Substitutions in a minibinder against a Rotaria peptidase domain

The target is the peptidase C1A papain C-terminal domain-containing protein from Rotaria.

Target sequence: MPVHIGEKLYKRAPTNDEVALKTLLRKHGPMFIAFNVGNQKSASSLQIDISKIFNSYSSGIFDVPGCNERPLQNHAMLLVGYGHDKITGLDYWKVKNSWSTRWGENGFIRIRRGVNMGGIATNAYYIGSLSLS

Starting binder sequence: DLFSEGQVKEIRKDMEKVIAKIKEHGLSKDEAKEILSGYEGLLNMINNSTKNPDVKAIVKEMFKEIEEALQ

Co-folded model of the target and the binder:
């Protein structure tokens, strides 16, 4: 039986809910997220420090104290996966950055999962469908 | 940038089809607002993530299309 394919509908994930984020990622595939990558022109030394750490990120799980506290999400990235690192004992998100394959882990970053690091779950979007008869 | 000009144009095309379906099916203003709120949030993310003035201009027009659809 033919199925009416609905129009693409961009839906917001429940705010600051990393459990929902994981469920939606599994169900709907890659998601658009906004992240706090700091700001070199900020009056806040924390935002300046975050920008230095993020810009120079090369490998490992990004886990920056304070990056998760009421962050300004100023950079869009693509959430593509998640996992658990047995060596560090940390859960993580796998995220694709748009800055080059020479940045990070072949253009990817692993971000600590479970603490809303960088506001990763604050403004996240997935693709649903609109089906109207 | 995560969102190229081409990708934003495709999102606009999808949104305009959704708006056309809302009108065709006579959905209420509240129903339309709920459906289009995801687009509003995504547009804010795109606008905050780009320095490309052409992308910003497309986003501005898309916000206007949403506003008109909700009148």
């Amino acid at each position: 039986m033919p199925v009416h394919i609905g129009e693409k509908l961009y839906k917001r994930a429940p705010t600051n809910d990393e459990v929902a984020l994981k469920t939606l990622l599994r169900k709907h595939g890659p998601m658009f997220i906004a992240f706090n990558v700091g700001n070199q022109k900020s009056a806040s030394s924390l935002q300046i420090d975050i920008s230095k750490i993020f810009n120079s990120y090369s490998s490992g799980i990004f886990d920056v104290p304070g990056c998760n506290e009421r962050p300004l999400q100023n950079h869009a990235m693509l959430l593509v996966g998640y996992g658990h690192d047995k060596i560090t004992g940390l859960d993580y998100w796998k995220v694709k950055n748009s800055w080059s394959t020479r940045w990070g882990e072949n253009g990817f970053i692993r971000i600590r999962r479970g603490v809303n690091m960088g506001g990763i779950a604050t403004n996240a979007y997935y693709i649903g469908s609109l089906s109207l008869s | 940038d995560l969102f190229s000009e081409g990708q934003v144009k495709e999102i606009r095309k999808d949104m305009e089809k959704v708006i056309a379906k809302i009108k065709e099916h006579g959905l209420s203003k509240d129903e339309a607002k709920e459906i289009l709120s995801g687009y509003e949030g995504l547009l804010n993310m795109i606008n905050n993530s780009t320095k490309n003035p052409d992308v910003k201009a497309i986003v501005k027009e898309m916000f206007k299309e949403i506003e008109e659809a909700l009148q």

All structures and binding outcomes described here come from computation, not from measurement.

Problem 1. What happens when the starting binder, our first parent sequence, takes L to R at loop position 2 and L to Y at position 42 in helix 2?

Solution. The design ranks far worse and is dropped. Binder L2 rests against target A76 and M77, whereas R2 finds no lasting partner. Position 42 trades target Y10 and Y125 for F32, and the binder shifts. A charge may suit the first nonpolar patch poorly, and a larger ring the second.

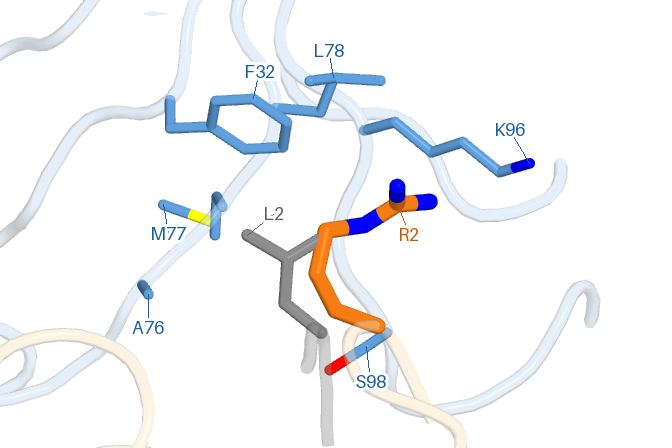
L to R at position 2 near target A76 and M77, with the old side chain gray, the new one orange and target residues blue. Here and below, any dashes link polar atoms that lie close in one sampled model; the text goes by what most predictions agree on, which may be fewer bonds.

Problem 2. How does the binder fare with F to W at loop position 3 and M to I at position 45 in helix 2?

Solution. Predicted affinity is much lower, and no reliable binding arrangement emerges. In the parent sequence, which stays, F3 and M45 both touch target F32 and A76, and M45 also reaches target I33, A34 and Y125. Both replacements are hydrophobic, so shape probably matters here too.

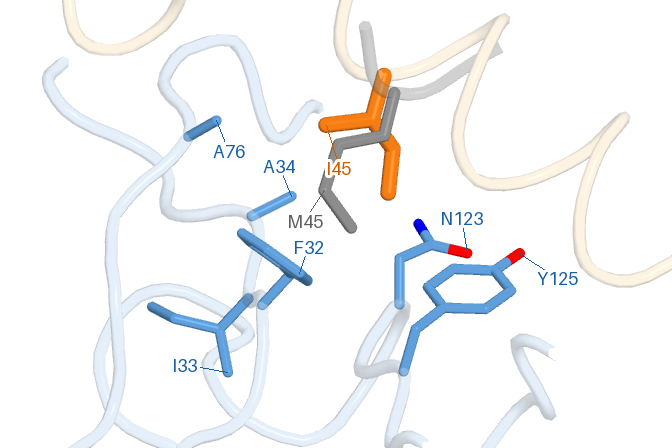
M to I at position 45, with target F32, I33, A34 and Y125.

Problem 3. What follows from K to R at position 17 in helix 1, plus S to D at position 37 and S to T at position 49 in helix 2?

Solution. This design ranks better and becomes the parent sequence. Binder D37 forms a salt bridge with target R12, where serine had no stable contact. T49, with its extra methyl group, reaches target N74 and H75 as well as A76, while R17 only grazes target E7, which lysine lay against. The backbone of binder G41 gains a hydrogen bond to target Y125, and M45 loses target A76. The new helix 2 contacts plausibly help, but no substitution is tested alone.

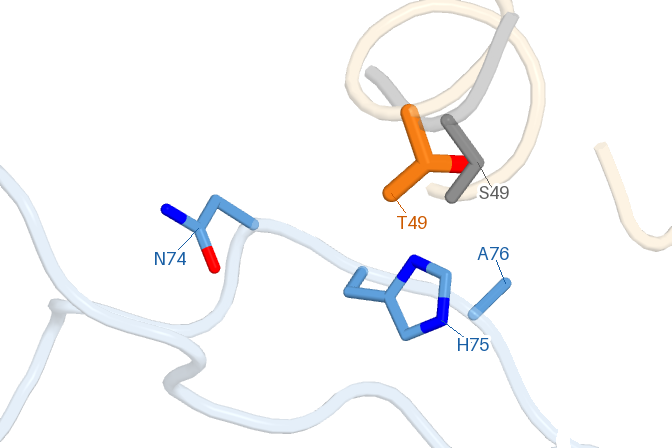
S to T at position 49, with target N74, H75 and A76.

Problem 4. What is the effect of R to A at position 17, L to A at loop position 27 and M to E at position 45?

Solution. The predicted effect is strongly negative, so the parent sequence stands. The alanines give up light contacts with target E7 and L132. Binder E45 hydrogen bonds to target N123 and keeps Y125, but leaves F32, I33 and A34. The polar bond probably cannot replace methionine's nonpolar packing.

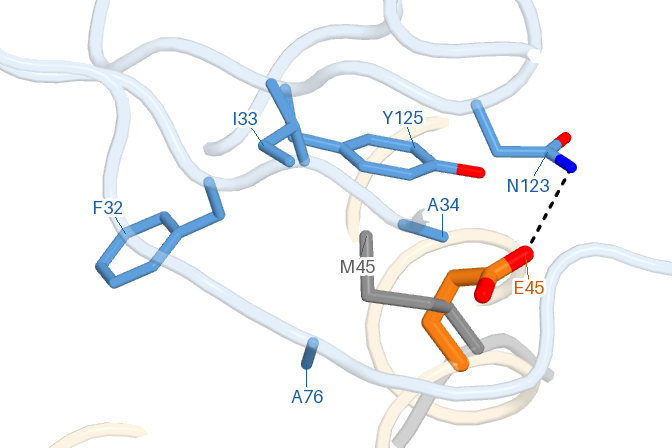
M to E at position 45, with target F32, N123 and Y125.

Problem 5. How do L to M at position 2, H to I at position 25 in helix 1 and D to W at position 37 affect the ranking?

Solution. The design ranks far worse and is set aside, with no dependable placement on the target. In the parent sequence, L2 touches target A76 and M77, and H25 touches target L132. Tryptophan cannot keep the salt bridge to target R12, which is one possible cause.

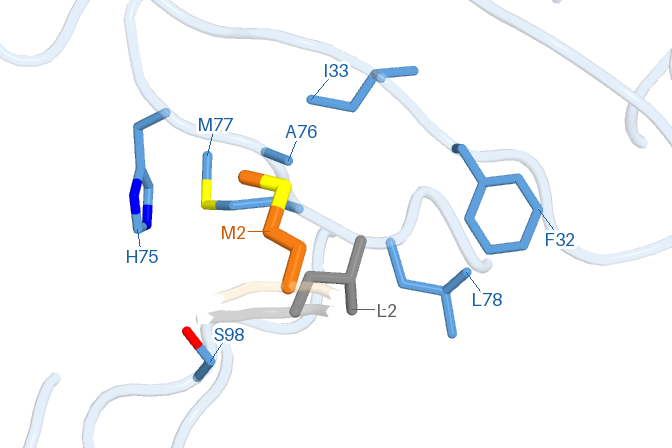
L to M at position 2, overlaid on the parent pose near target A76 and M77.

Problem 6. What comes of L to V at position 2, K to V at position 21 in helix 1 and G to L at position 41 in helix 2?

Solution. Predicted affinity is far lower, the binding mode is uncertain, and nothing is kept. Valine is shorter than both L2 and K21, the latter of which leans on target L130. Binder G41 brings its backbone close to target Y125, and a leucine side chain might obstruct that approach.

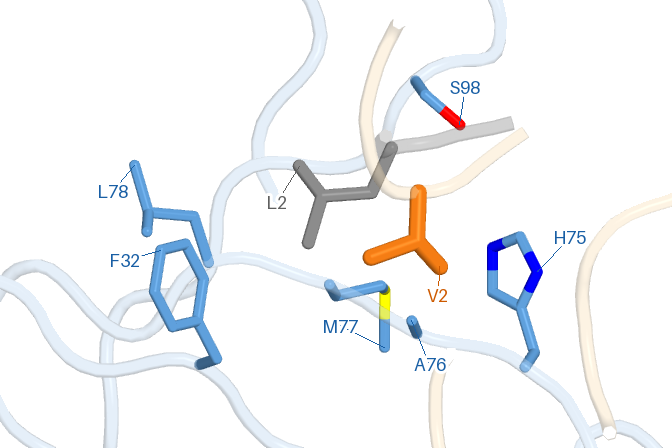
L to V at position 2, overlaid on the parent pose near target A76 and M77.

Problem 7. How does the binder respond to F to V at position 3 and D to W at position 14 in helix 1?

Solution. It ranks far worse and cannot be placed reliably, so the parent sequence remains. Valine may be too small to cover target F32 and A76 as phenylalanine does. Tryptophan, meanwhile, puts a bulky ring where a small acidic side chain met target K8.

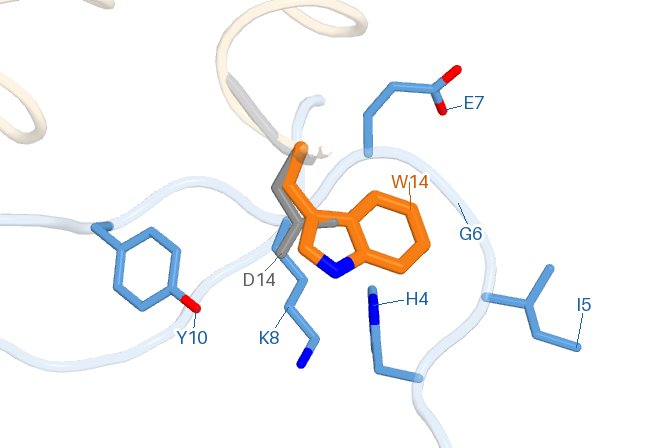
D to W at position 14, overlaid on the parent pose near target K8 and Y10.

Problem 8. What do L to S at position 2, I to A at position 11 in helix 1 and D to K at position 14 do together?

Solution. Their predicted effect is strongly negative, and they are discarded. The new contacts are uncertain, but serine and alanine offer less nonpolar surface than L2 presents to target A76 and M77, or I11 to target Y10. Lysine might also be repelled by target K8.

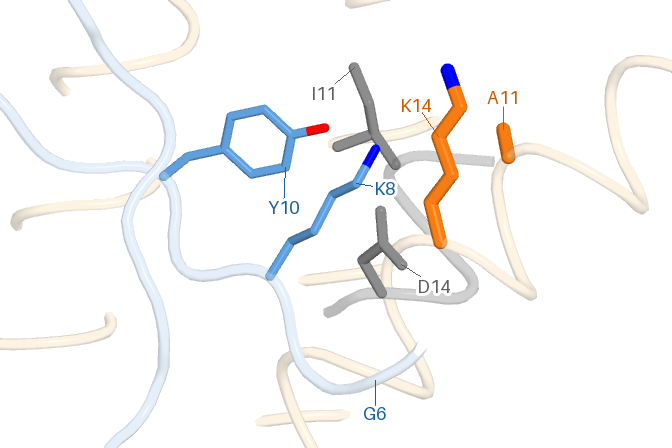
D to K at position 14 and I to A at position 11, overlaid on the parent pose near target K8 and Y10.

Problem 9. Where does a design rank with D to Y at position 14, V to K at position 18 in helix 1 and D to Y at position 37?

Solution. It ranks far worse than the parent sequence, which is retained, and yields no trustworthy complex. Binder V18 had made a nonpolar contact with target L130. A charge there, a ring beside target K8 and removal of the acidic partner of target R12 could each contribute.

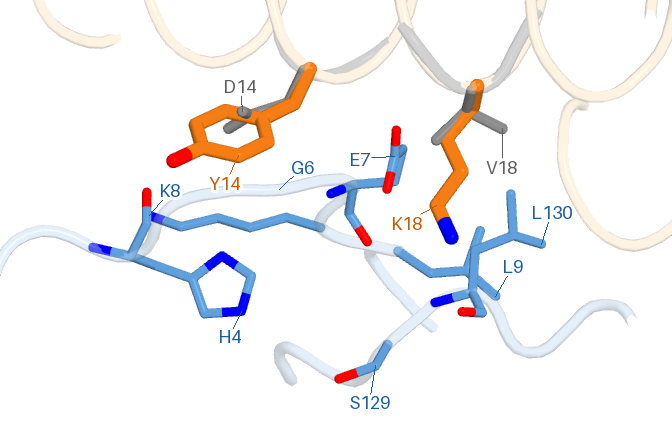
D to Y at position 14 and V to K at position 18, overlaid on the parent pose near target K8 and L130.

Problem 10. What results from V to E at position 18, K to Y at position 21 and I to F at position 35 in helix 2?

Solution. Predicted affinity is much lower, and the design is dropped. All three positions leave target L130 and meet target H4, with E18 hydrogen bonding to it and also touching target L9. Binder D37 loses its salt bridge, and L42 loses target F32. The new contacts apparently fail to repay those losses.

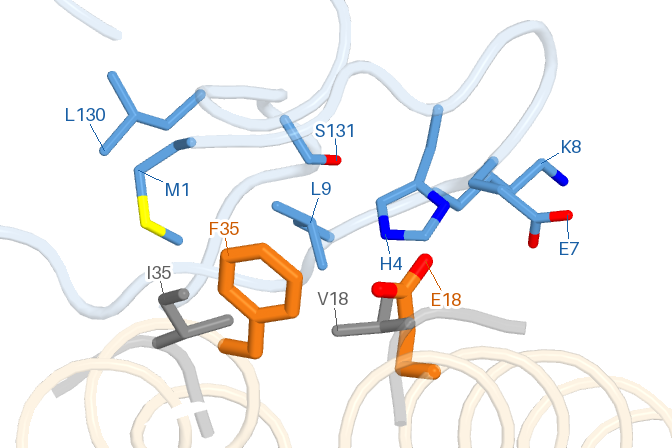
V to E at position 18 and I to F at position 35, with target H4, L9 and L130.

Problem 11. What happens with F to W at position 3 and M to W at position 45?

Solution. This pair ranks far worse and is not kept. No convincing bound arrangement is found. Because binder F3 and M45 both meet target F32, two tryptophans may overcrowd that surface.

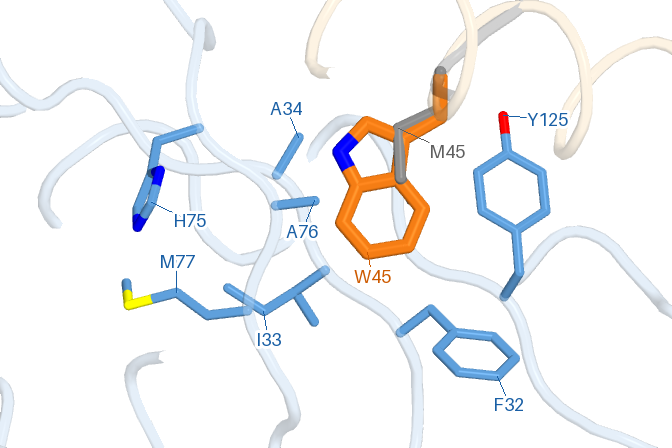
M to W at position 45, overlaid on the parent pose near target F32, A34 and Y125.

Problem 12. What is the effect of K to E at position 9 in helix 1 and V to I at position 59 in helix 3?

Solution. Predicted affinity is higher, and both substitutions enter the parent sequence. Neither position has a lasting target contact before or after, so the contacts do not explain the gain.

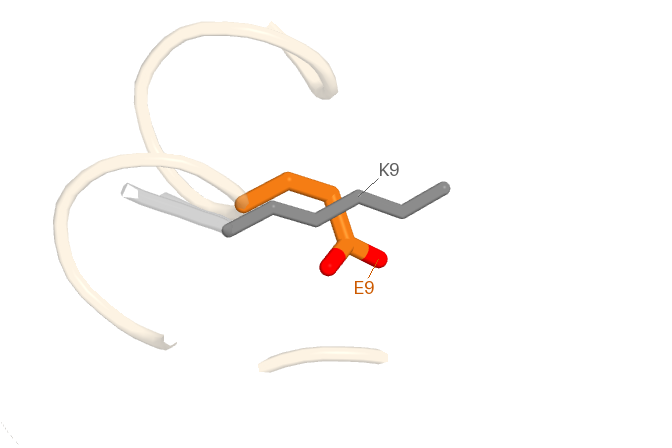
K to E at position 9, with no target residue close enough to draw.

Problem 13. How does the binder fare with R to I at position 17 and T to A at position 49?

Solution. The predicted effect is strongly negative, and neither is carried forward. In the current parent sequence, R17 forms a salt bridge with target E7, which isoleucine loses. A49 keeps target H75 but not N74. Binder K21, H25 and M45 also part from target L130, L132 and F32, respectively. New contacts from H25 to target V3 and I35 to target I5 seem not to compensate.

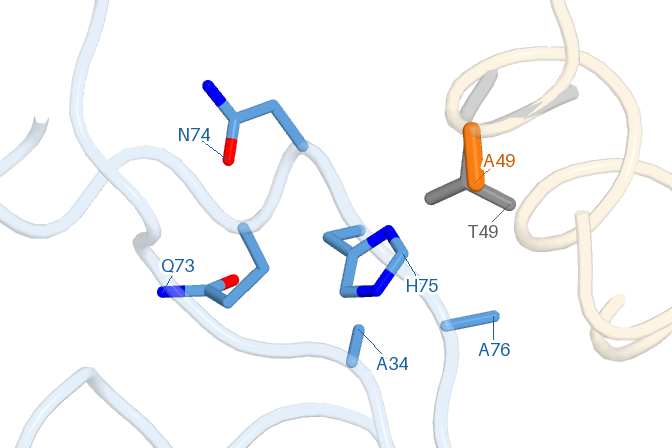
T to A at position 49, with target N74, H75 and A76.

Problem 14. What follows from R to K at position 12 in the binder's helix 1, D to N at position 14 and L to Q at position 27?

Solution. The predicted effect is positive, making this the parent sequence. Binder D14 lay against target K8 and hydrogen bonded to target Y10. N14 instead bonds to the backbone of target K8, perhaps because its amide can donate a hydrogen bond. Q27 keeps the contact with target L132, position 12 still has no regular partner, and L42 loses target F32. The credit cannot be assigned to one substitution.

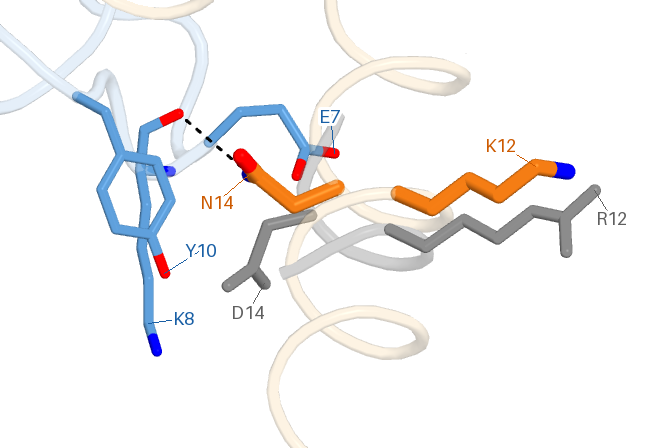
D to N at position 14 and R to K at position 12, with target E7, K8 and Y10.

Problem 15. What comes of F to Y at position 3, R to L at position 17 and L to K at position 42?

Solution. The design ranks far worse, its placement is unresolved, and the parent sequence stays. Leucine cannot form the salt bridge to target E7, lysine would bring a charge against target Y10 and Y125, and tyrosine adds a hydroxyl near target F32 and A76. Any of these might be costly.

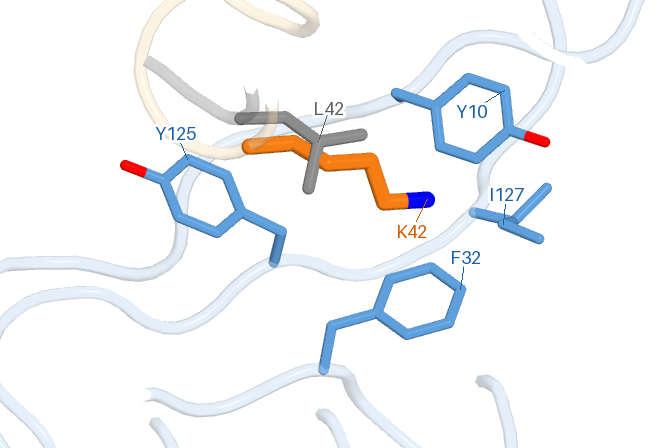
L to K at position 42, overlaid on the parent pose near target Y10 and Y125.

Problem 16. How do I to M at position 35, G to R at position 41 and T to I at position 49 change the prediction?

Solution. Predicted affinity is far lower, with no reliable complex, and all three are discarded. Binder I35 only brushes target L9, L130 and L132. Added bulk at position 41, beside target Y125, or at position 49, beside target N74 to A76, may keep helix 2 from seating.

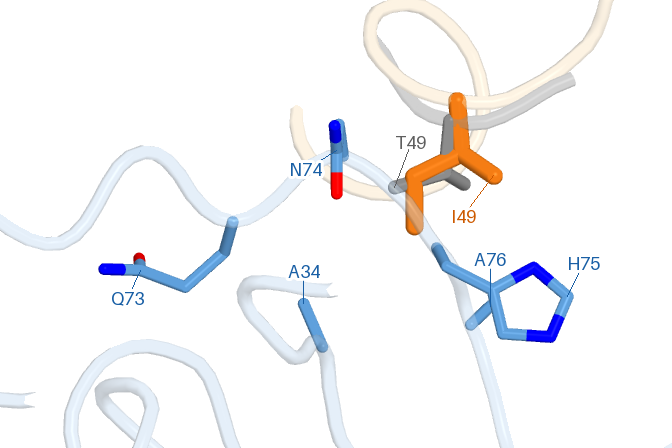
T to I at position 49, overlaid on the parent pose near target N74, H75 and A76.

Problem 17. What do I to E at position 35 and T to S at position 49 do together?

Solution. The design ranks far worse, leaving the parent sequence unchanged. S49 holds target H75 but loses N74 and A76, while E35 sets a charge lightly against target L9 and L130. These changes presumably outweigh the contacts that binder K21, L42 and M45 gain with target E7, F32 and I33, respectively.

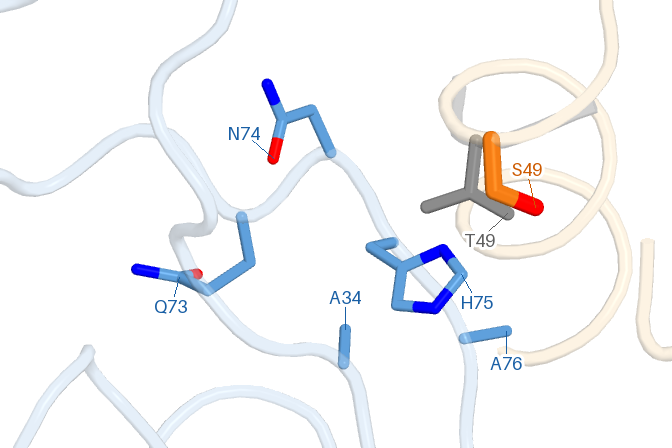
T to S at position 49, with target N74, H75 and A76.

The best design overall comes from Problem 14. It ranks far better than the start and has a confidently predicted interface. Its new residues are E9, K12, N14, R17, Q27, D37, T49 and I59.

Final binder sequence: DLFSEGQVEEIKKNMERVIAKIKEHGQSKDEAKEILDGYEGLLNMINNTTKNPDVKAIIKEMFKEIEEALQ

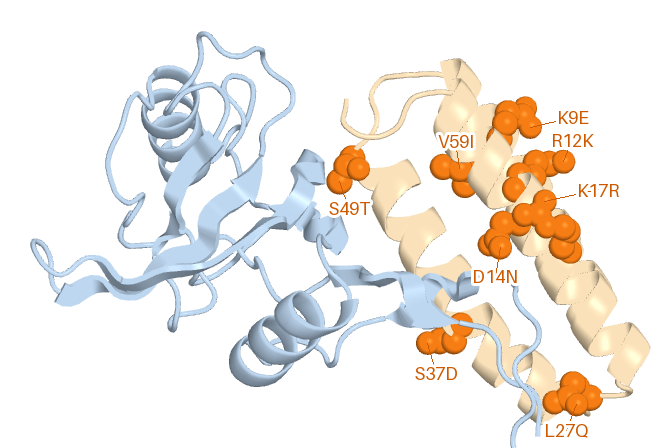
The final complex, with the target pale blue, the binder pale orange and side chains that differ from the start as orange spheres.

The predictions favor a closely fitted nonpolar center: binder L2 and F3 over target F32, A76 and M77, I11 and L42 against target Y10, and flexible M45 across target F32, A34 and Y125. Nearby, they favor glycine at position 41, whose backbone bonds to target Y125, and threonine at position 49, spanning target N74 to A76. Binder V18, K21, H25 and Q27 cover target L130 and L132.

Around this center, the favored polar residues have specific partners. Basic R17 pairs with target E7, and acidic D37 with target R12. Binder N14 and Y39, the latter never varied, hydrogen bond to the backbone of target K8.

Since every design combines substitutions, the lessons for single positions are inferences. With that caution, the predictions argue against charges at binder positions 2, 18, 35, 42 and 45, bulky side chains at 14 and 41, reshaping the side chains at 2, 3, 45 and 49, and giving up either salt bridge.